Biochemist: The target is a FlgN family protein from Thermosediminibacter: MVSEEKDTNLTVLLKKKKNTLENIKKLTAEMIKALEDERHEEFMALLPLRREAMDESGRIDDKILQEAGGRENFALMLKERESAFHVNEIRKVLNELKAFDDELNEKARKAIEGLQQKIDEHYRTKKAYTKYRNLYENAVIPFGAFIDEKK

The starting design is a 71-residue minibinder: MLIVSVYIHIFYPNGWQPIGSDEILEFVSKTEMAVKKNPDKADEILEKARKTLEKLLDEAERRRRRRRRRR

This is the structural model for those sequences.
């Protein structure tokens, strides 16, 4: 356990926040690899794990603000060298996580597009695809907006 | 200007939300697995998948519109 001379309750929470973000980063990297390798069972098993890790991170954020007494008090506490160090470590992990999250989004978008293409090919033989094409091809759907910019 | 203040707002992590819904991704993976396991039933699986994927994408669009409403 950490030394009580150097650790406040806030420092303990900041360390826990970093560890939770490291776990989210690890899970995100595993999800990227699972999508690349088309290991669908593994990918599905990782989804709830990442969701729970994200939920845990949110609970830790609530505790951080509660322990600090609000955002203004938290900003004042960051004048201490120990708190500033841990926040900087969290910032580094967040930057790495952002990069992994961007990559996961790209892979996820392609997986959704792949299934849509299979459905479109099947749907075309059923002669009903025109009824629904405008819902998905005209960028009304969030992912469709970026997918359709080439068309 | 407080770079630390920006990271104090770690309650608002933009990078964690780019996957619109875990539900959509789970459904995509389930459907891909089902087609691989039962290629003889692929037409049936994909026909059922069409309605479900449409519903999930519509739900994702409604969530996006709710976020716009906050502004």
């Amino acid at each position: 356990m950490v030394s009580e001379e150097k650790d406040t309750n806030l420092t303990v929470l900041l360390k826990k926040k970093k560890n939770t973000l490291e776990n989210i980063k690890k899970l995100t990297a595993e999800m990227i690899k699972a999508l690349e390798d088309e290991r669908h069972e593994e990918f599905m098993a990782l989804l709830p794990l990442r969701r729970e890790a994200m939920d845990e991170s949110g609970r830790i954020d609530d505790k951080i603000l509660q322990e600090a007494g609000g955002r203004e008090n938290f900003a004042l506490m960051l004048k201490e060298r120990e708190s500033a160090f841990h926040v900087n470590e969290i910032r580094k992990v967040l930057n790495e996580l952002k990069a992994f999250d961007d990559e996961l989004n790209e892979k996820a978008r392609k997986a959704i597009e792949g299934l849509q293409q299979k459905i479109d090919e099947h749907y075309r033989t059923k002669k009903a695809y025109t009824k629904y094409r405008n819902l998905y091809e005209n960028a009304v759907i969030p992912f469709g907006a970026f997918i359709d910019e080439k068309k | 200007m407080l770079i630390v203040s920006v990271y104090i707002h770690i309650f608002y992590p933009n990078g964690w939300q780019p996957i619109g819904s875990d539900e959509i991704l789970e459904f995509v993976s389930k459907t891909e697995m089902a087609v691989k396991k039962n290629p003889d039933k692929a037409d049936e699986i994909l026909e059922k998948a069409r309605k479900t994927l449409e519903k999930l994408l519509d739900e994702a669009e409604r969530r996006r519109r709710r976020r716009r409403r906050r502004r």

How does it sit?

Structural biologist: Its second helix lies against target residues including F43, M44, I112 and L115. The preceding loop reaches target M54 and L97, while the third helix meets target I119 and H122. All structures and binding effects here are computed estimates that experiments would have to confirm. Each design is compared with the reference, the best binder so far.

Biochemist: Binder I8 grazes target R71, while D22 contacts target L47 and forms a salt bridge with R51. What do I to M at position 8 and D to S at position 22 do to affinity?

Structural biologist: They lower predicted affinity. M8 has no steady partner, and S22 only brushes target M31, L47 and R50. The lost salt bridge may matter, though this design cannot separate the swaps.

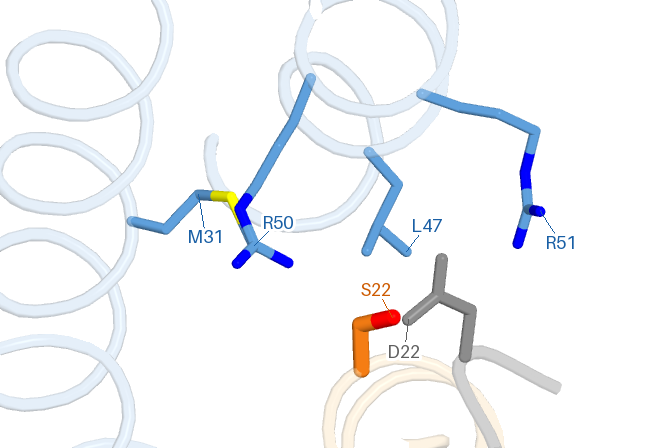
D to S at position 22 near target L47, R50 and R51, with the old side chain gray, the new one orange and target residues blue. Here and below, any dashes link polar atoms that lie close in one sampled model; a bond that most other predictions lack is treated as absent in the text.

Biochemist: In helix 3, L53 touches target Q116 and A60 has no steady contact. With L to Y at position 53 and A to P at position 60, would binding get stronger?

Structural biologist: No, it is predicted to weaken greatly, and no reliable pose emerges. Proline could break the helix, or tyrosine could crowd the interface.

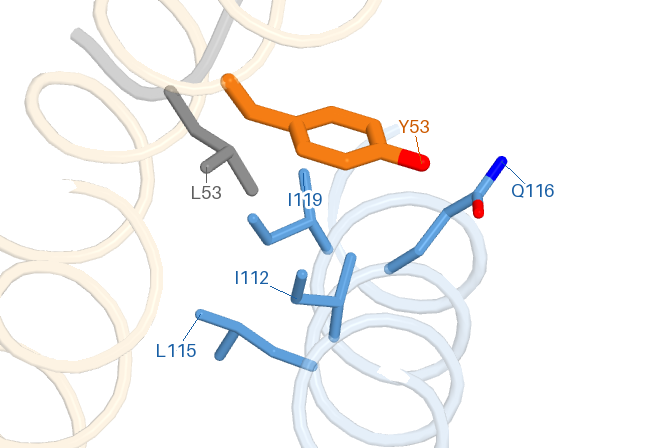
L to Y at position 53, with target L115 and Q116.

Biochemist: In helix 2, L25 nestles against target F43, A108 and I112, while E32 meets target H40 and pairs with K118. Your call on L to E at position 25 plus E to M at position 32: keep, cut or indifferent?

Structural biologist: Cut; predicted binding is far worse. The binder cannot be placed with confidence. Burying a charge among hydrophobic residues and removing a salt bridge could both contribute.

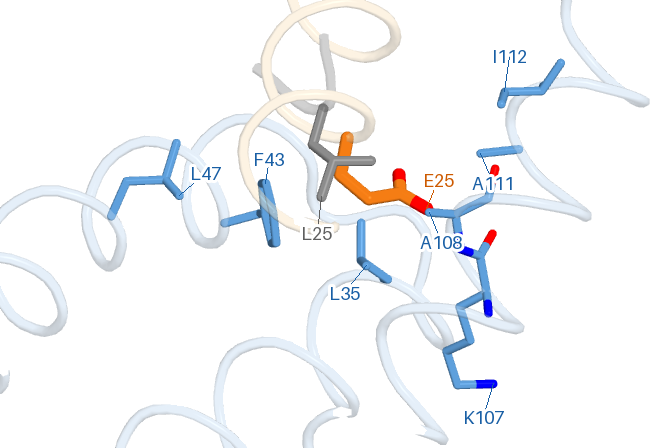
L to E at position 25, with target F43, A108 and I112.

Biochemist: At that same hydrophobic patch, does L to F at position 25 alone improve on the reference?

Structural biologist: No, modelled binding declines. F25 keeps target F43 and A108 and adds L47 and L104, but loses I112 as the binder shifts. The ring probably fits less well than leucine.

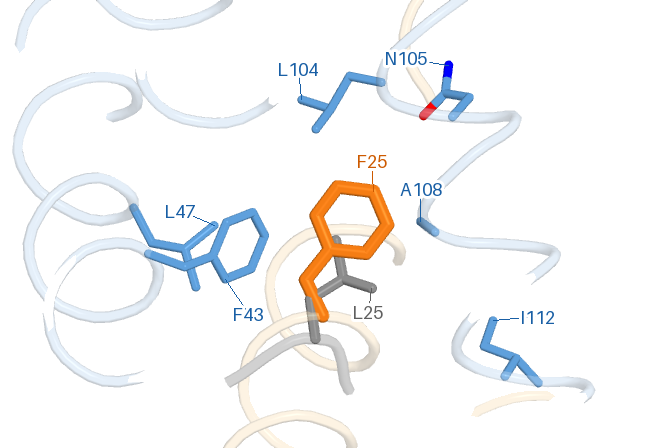
L to F at position 25, with target F43, L47, L104 and A108.

Biochemist: Loop residue Q17 skims target M54 and D101. What do Q to N at position 17 and A to Y at position 60, the unengaged alanine, do to affinity?

Structural biologist: They reduce it in the prediction. N17 grazes target R50 and N105, and Y60 finds no steady partner. Binder L25 and V28 both lose target I112, which may explain the decline.

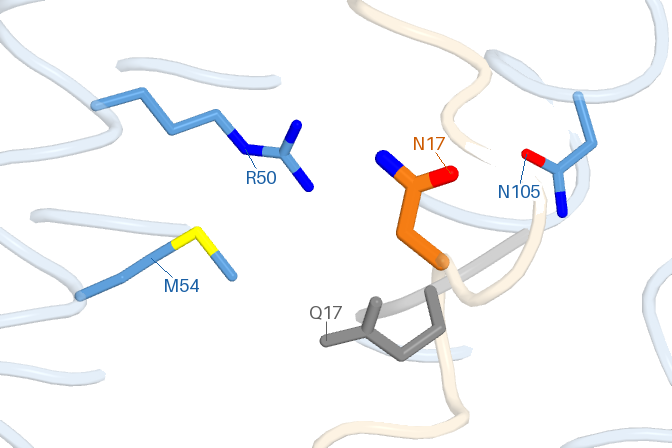
Q to N at position 17, with target R50, M54 and N105.

Biochemist: Binder I24 touches target I112, and binder R50 lies against target I119, Y123 and Y132. Would I to Y at position 24 with R to Y at position 50 strengthen binding?

Structural biologist: No, computed binding weakens sharply. Without a trustworthy pose, I can only suspect that one or both rings are hard to accommodate.

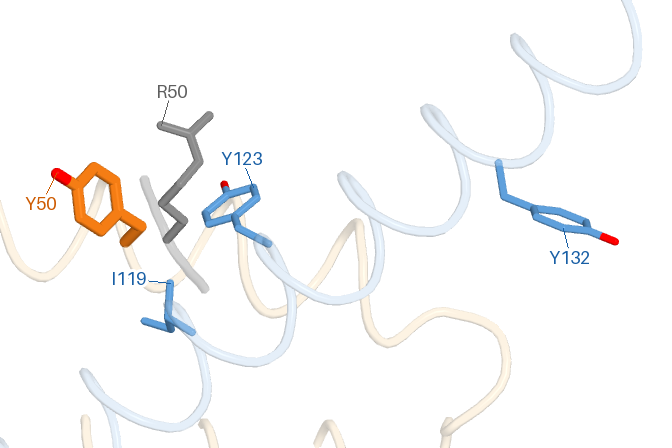
R to Y at position 50, with target I119, Y123 and Y132.

Biochemist: In helix 3, L46 rests on target K118 and H122, and A49 just reaches target I119. Keep or cut L to F at position 46 with A to L at position 49?

Structural biologist: Cut; binding is expected to be much worse. No dependable arrangement appears. Both swaps add bulk, possibly more than this face of the helix can take.

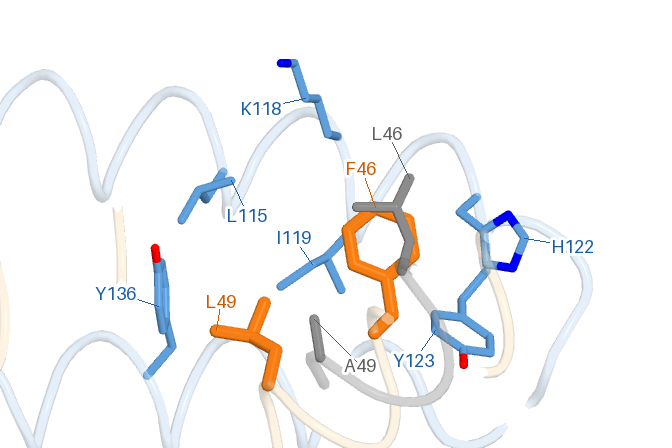
L to F at position 46 and A to L at position 49, with target K118, I119 and H122.

Biochemist: I10, in helix 1, lightly touches target K17 and L94. Does I to Q at position 10, with A to F at position 60 away from the contacts, beat the reference?

Structural biologist: No, predicted binding falls. Neither new residue holds a contact, and binder L46 loses target K118. Position 10 may prefer a hydrophobic residue, but either swap could be responsible.

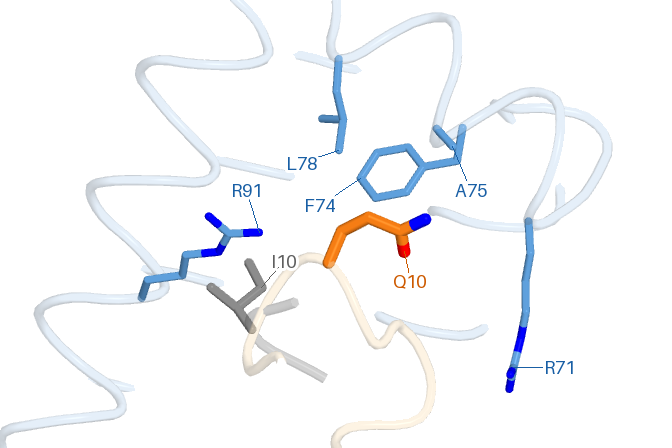
I to Q at position 10, with target F74, L78 and R91 and the old binder overlaid on the new pose.

Biochemist: What does D to S at position 22 do alone, given the aspartate's contacts with target L47 and R51?

Structural biologist: It lowers computed affinity. S22 hydrogen-bonds to target R50, but the salt bridge is gone. Beside two arginines, a negative charge probably serves better than a neutral hydroxyl.

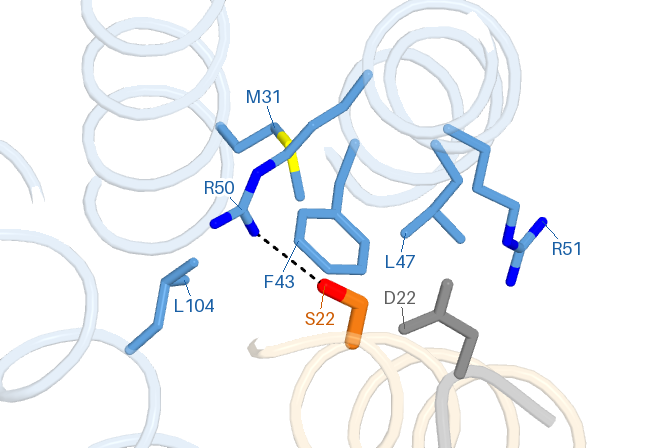
D to S at position 22, with target L47, R50 and R51.

Biochemist: E61, in helix 3, touches target V140. Would E to L at position 61 make binding stronger?

Structural biologist: No, predicted binding stays about the same, so the reference stands. L61 has no lasting contact, suggesting that touching target V140 adds little.

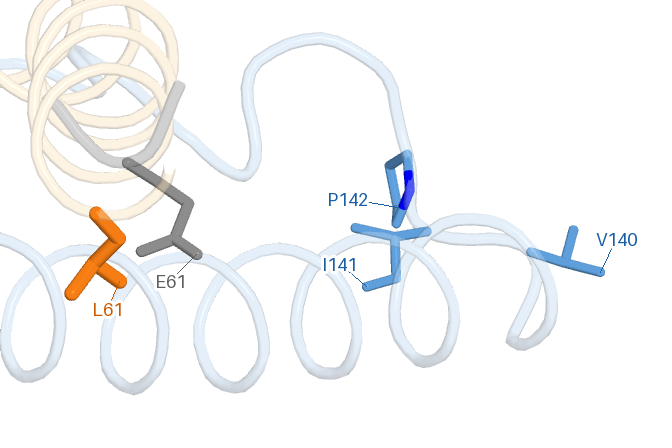
E to L at position 61, with target V140, I141 and P142.

Biochemist: Loop residue P18 sits against target D101. What is your call on P to K at position 18?

Structural biologist: Cut; modelled binding worsens. K18 merely brushes target I147, and binder L25 and V28 lose target I112. Proline's rigidity may help position the loop and the following helix.

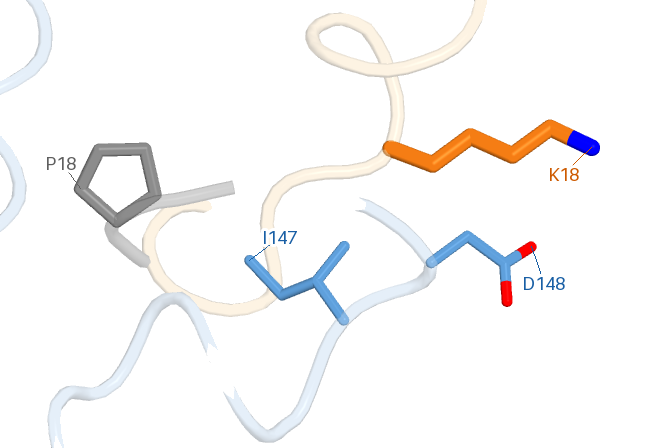
P to K at position 18, with target I147 and D148 and the old binder overlaid on the new pose.

Biochemist: Does E to Y at position 32 improve on the reference, where glutamate meets target H40 and K118?

Structural biologist: No, predicted binding is on a par, and glutamate stays. Y32 lies against target H40, L115 and K118 and hydrogen-bonds to the backbone of A111 and L115, plausibly offsetting the lost salt bridge.

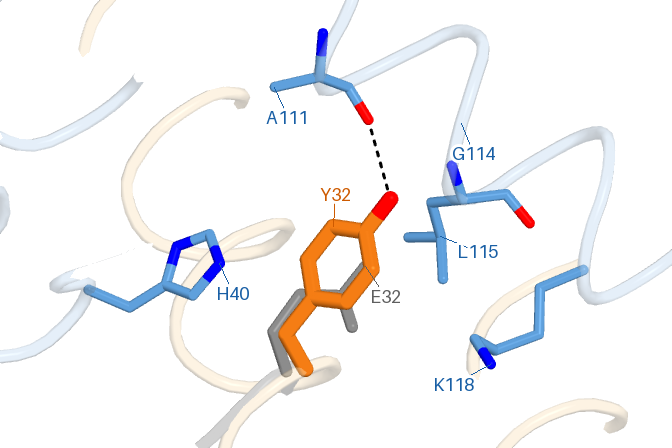
E to Y at position 32, with target H40, A111, L115 and K118.

Biochemist: Binder I8 and A49 only graze target R71 and I119, respectively. What do I to Y at position 8 and A to K at position 49 do to affinity?

Structural biologist: They lower it greatly in the prediction. Y8 reaches target L94, while K49 has no steady partner. Binder W16, L25 and V28 lose target L97, I112 and L115, respectively, so the shifted pose seems to sacrifice useful hydrophobic packing.

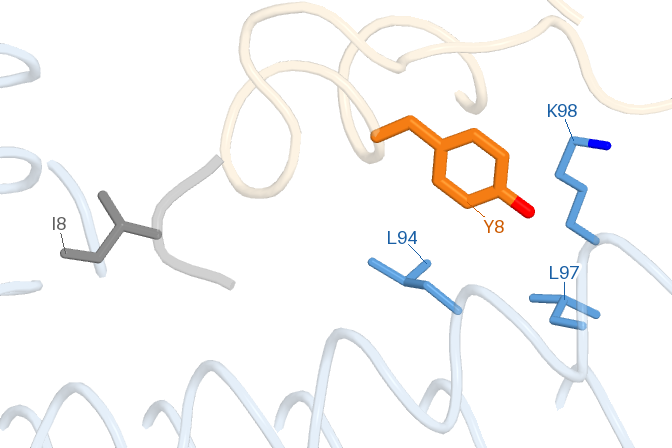
I to Y at position 8, with target L94, L97 and K98 and the old binder overlaid on the new pose.

Biochemist: In helix 3, E47 skims target H122 and K126, and R50 contacts target I119, Y123 and Y132. Would E to S at position 47 with R to K at position 50 strengthen binding?

Structural biologist: Yes, it is predicted to get stronger, and both swaps enter the reference. S47 brushes target H122, Y123 and K126, while K50 retains target I119 and Y123. The pose shifts, but the contacts neither explain the gain nor single out one swap.

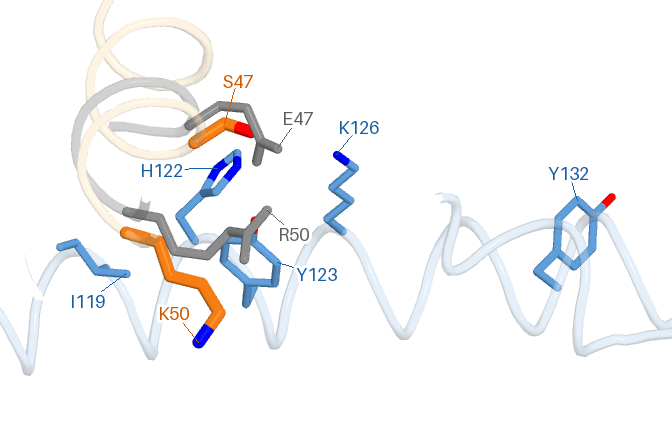
R to K at position 50 and E to S at position 47, with target I119, H122 and Y123.

Biochemist: In this reference, loop residue I19 has no stable contact. Keep or cut I to K at position 19?

Structural biologist: Cut; computed binding worsens. K19 reaches target N105, but binder L25 loses target I112 and binder L46 loses target K118. Those losses may outweigh the contacts gained.

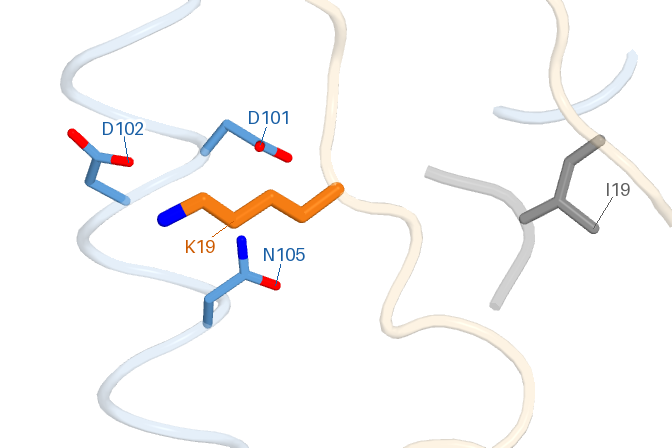
I to K at position 19, with target D101, D102 and N105 and the old binder overlaid on the new pose.

Biochemist: Binder L53 now rests on target L115 and Q116. Is L to K at position 53 an improvement?

Structural biologist: No, predicted binding declines. K53 touches target I112 and hydrogen-bonds to Q116 but leaves L115. This largely hydrophobic patch probably suits leucine better than a charged group.

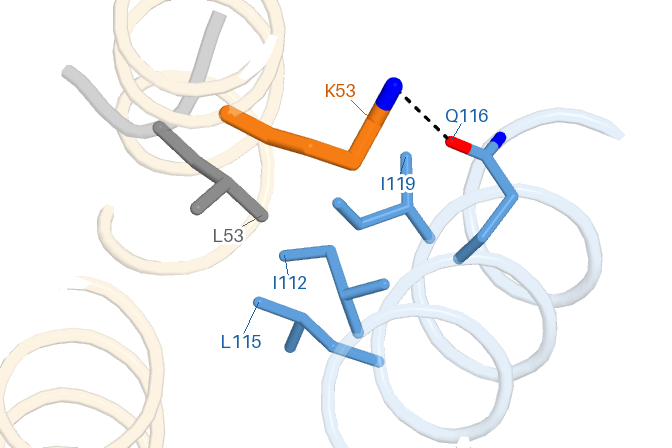
L to K at position 53, with target I112, L115 and Q116.

Biochemist: Loop residue W16 covers target I24, M54 and L97. What does W to L at position 16 do to affinity?

Structural biologist: Nothing meaningful; predicted affinity holds steady, and tryptophan stays. L16 contacts target L97 and K98, while binder I10 and F11 gain target V87 and L65, perhaps compensating for the smaller side chain.

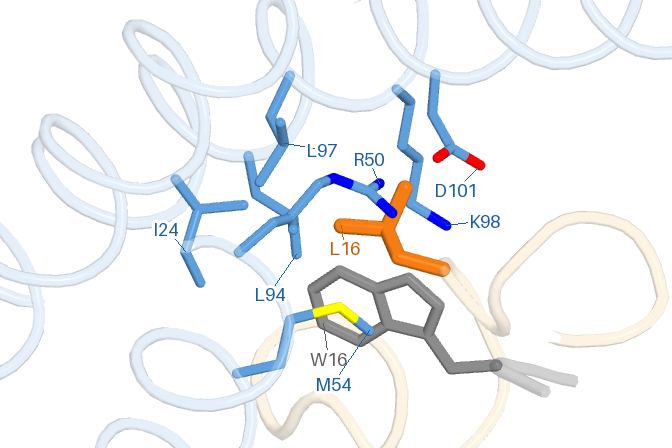
W to L at position 16, with target I24, M54, L97 and K98.

Biochemist: P13, in the same loop, has no steady partner. Would P to Y at position 13 make binding stronger?

Structural biologist: Yes, modelled binding strengthens, and this becomes the reference. Y13 settles against target L21, I24, M54, L94 and L97 and hydrogen-bonds to D101. Tyrosine likely suits the site because its ring covers hydrophobic surface while its hydroxyl can engage a polar neighbour.

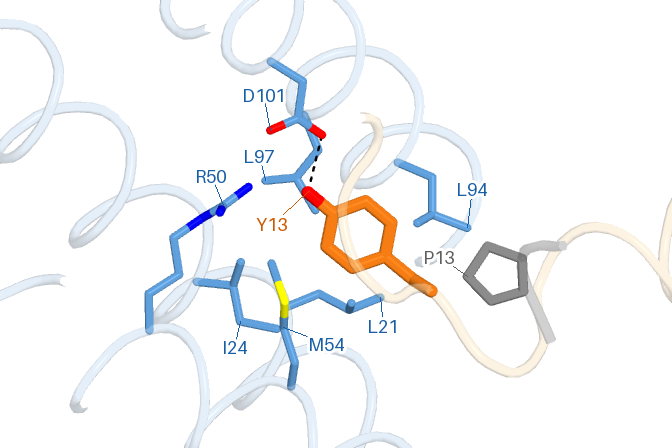
P to Y at position 13, with target L21, I24, M54, L94, L97 and D101 and the old binder overlaid on the new pose.

Biochemist: Nearby, binder G15 lightly touches target R50, M54 and D101. Your call on G to T at position 15?

Structural biologist: Cut; binding is expected to worsen. T15 holds no contact, and binder W16 loses its packing against target L97 and D101. Glycine may allow a loop shape that branched threonine resists.

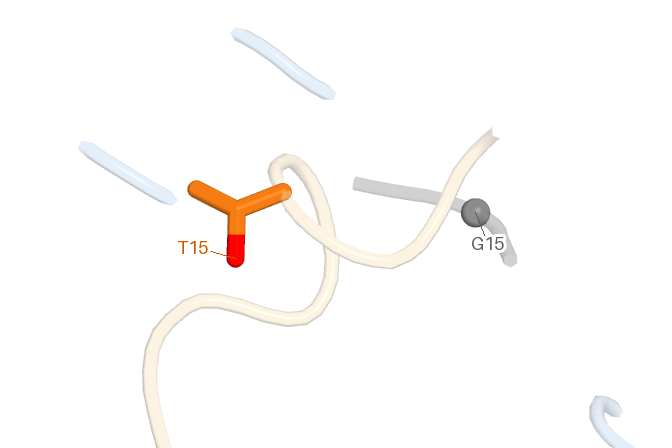
G to T at position 15, with the old binder overlaid on the new pose and no target residue close enough to draw.

Biochemist: Which design is best overall?

Structural biologist: The one carrying P to Y at position 13, E to S at position 47 and R to K at position 50. Its predicted binding is far better than the starting design's, and its interface is confidently modelled.

Its sequence is: MLIVSVYIHIFYYNGWQPIGSDEILEFVSKTEMAVKKNPDKADEILSKAKKTLEKLLDEAERRRRRRRRRR

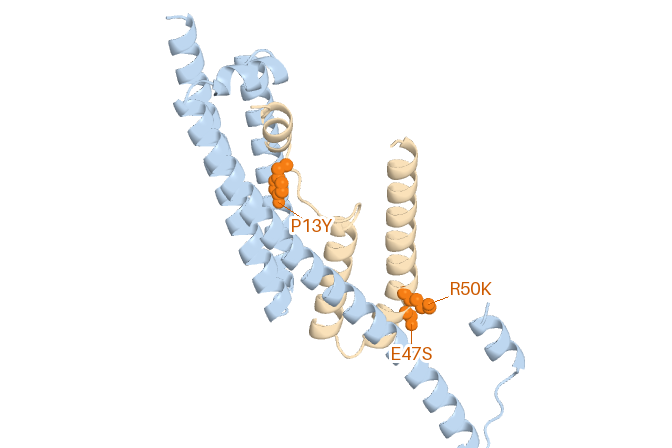
The final complex, with the target pale blue, the binder pale orange and side chains that differ from the start as orange spheres.

Biochemist: So what does this target want from a binder?

Structural biologist: In and beside the loop, the predictions favor tyrosine at 13 for the hydrophobic patch around target L97, glycine at 15, proline at 18 and possibly a hydrophobic residue at 10. Position 16 accepts tryptophan or leucine, at least before Y13 arrives.

On helix 2, they favor aspartate at 22 beside the target's arginines and leucine at 25 between target F43 and I112, while 32 takes glutamate or tyrosine. On helix 3, they favor leucine at 53, with serine at 47 and lysine at 50 supported only as a pair.

They argue against lysine at 18, 19 or 53, threonine at 15, serine at 22 and phenylalanine at 25. Added bulk on the helical contact faces, buried charge and proline within a helix also look risky, though that evidence comes from combined swaps.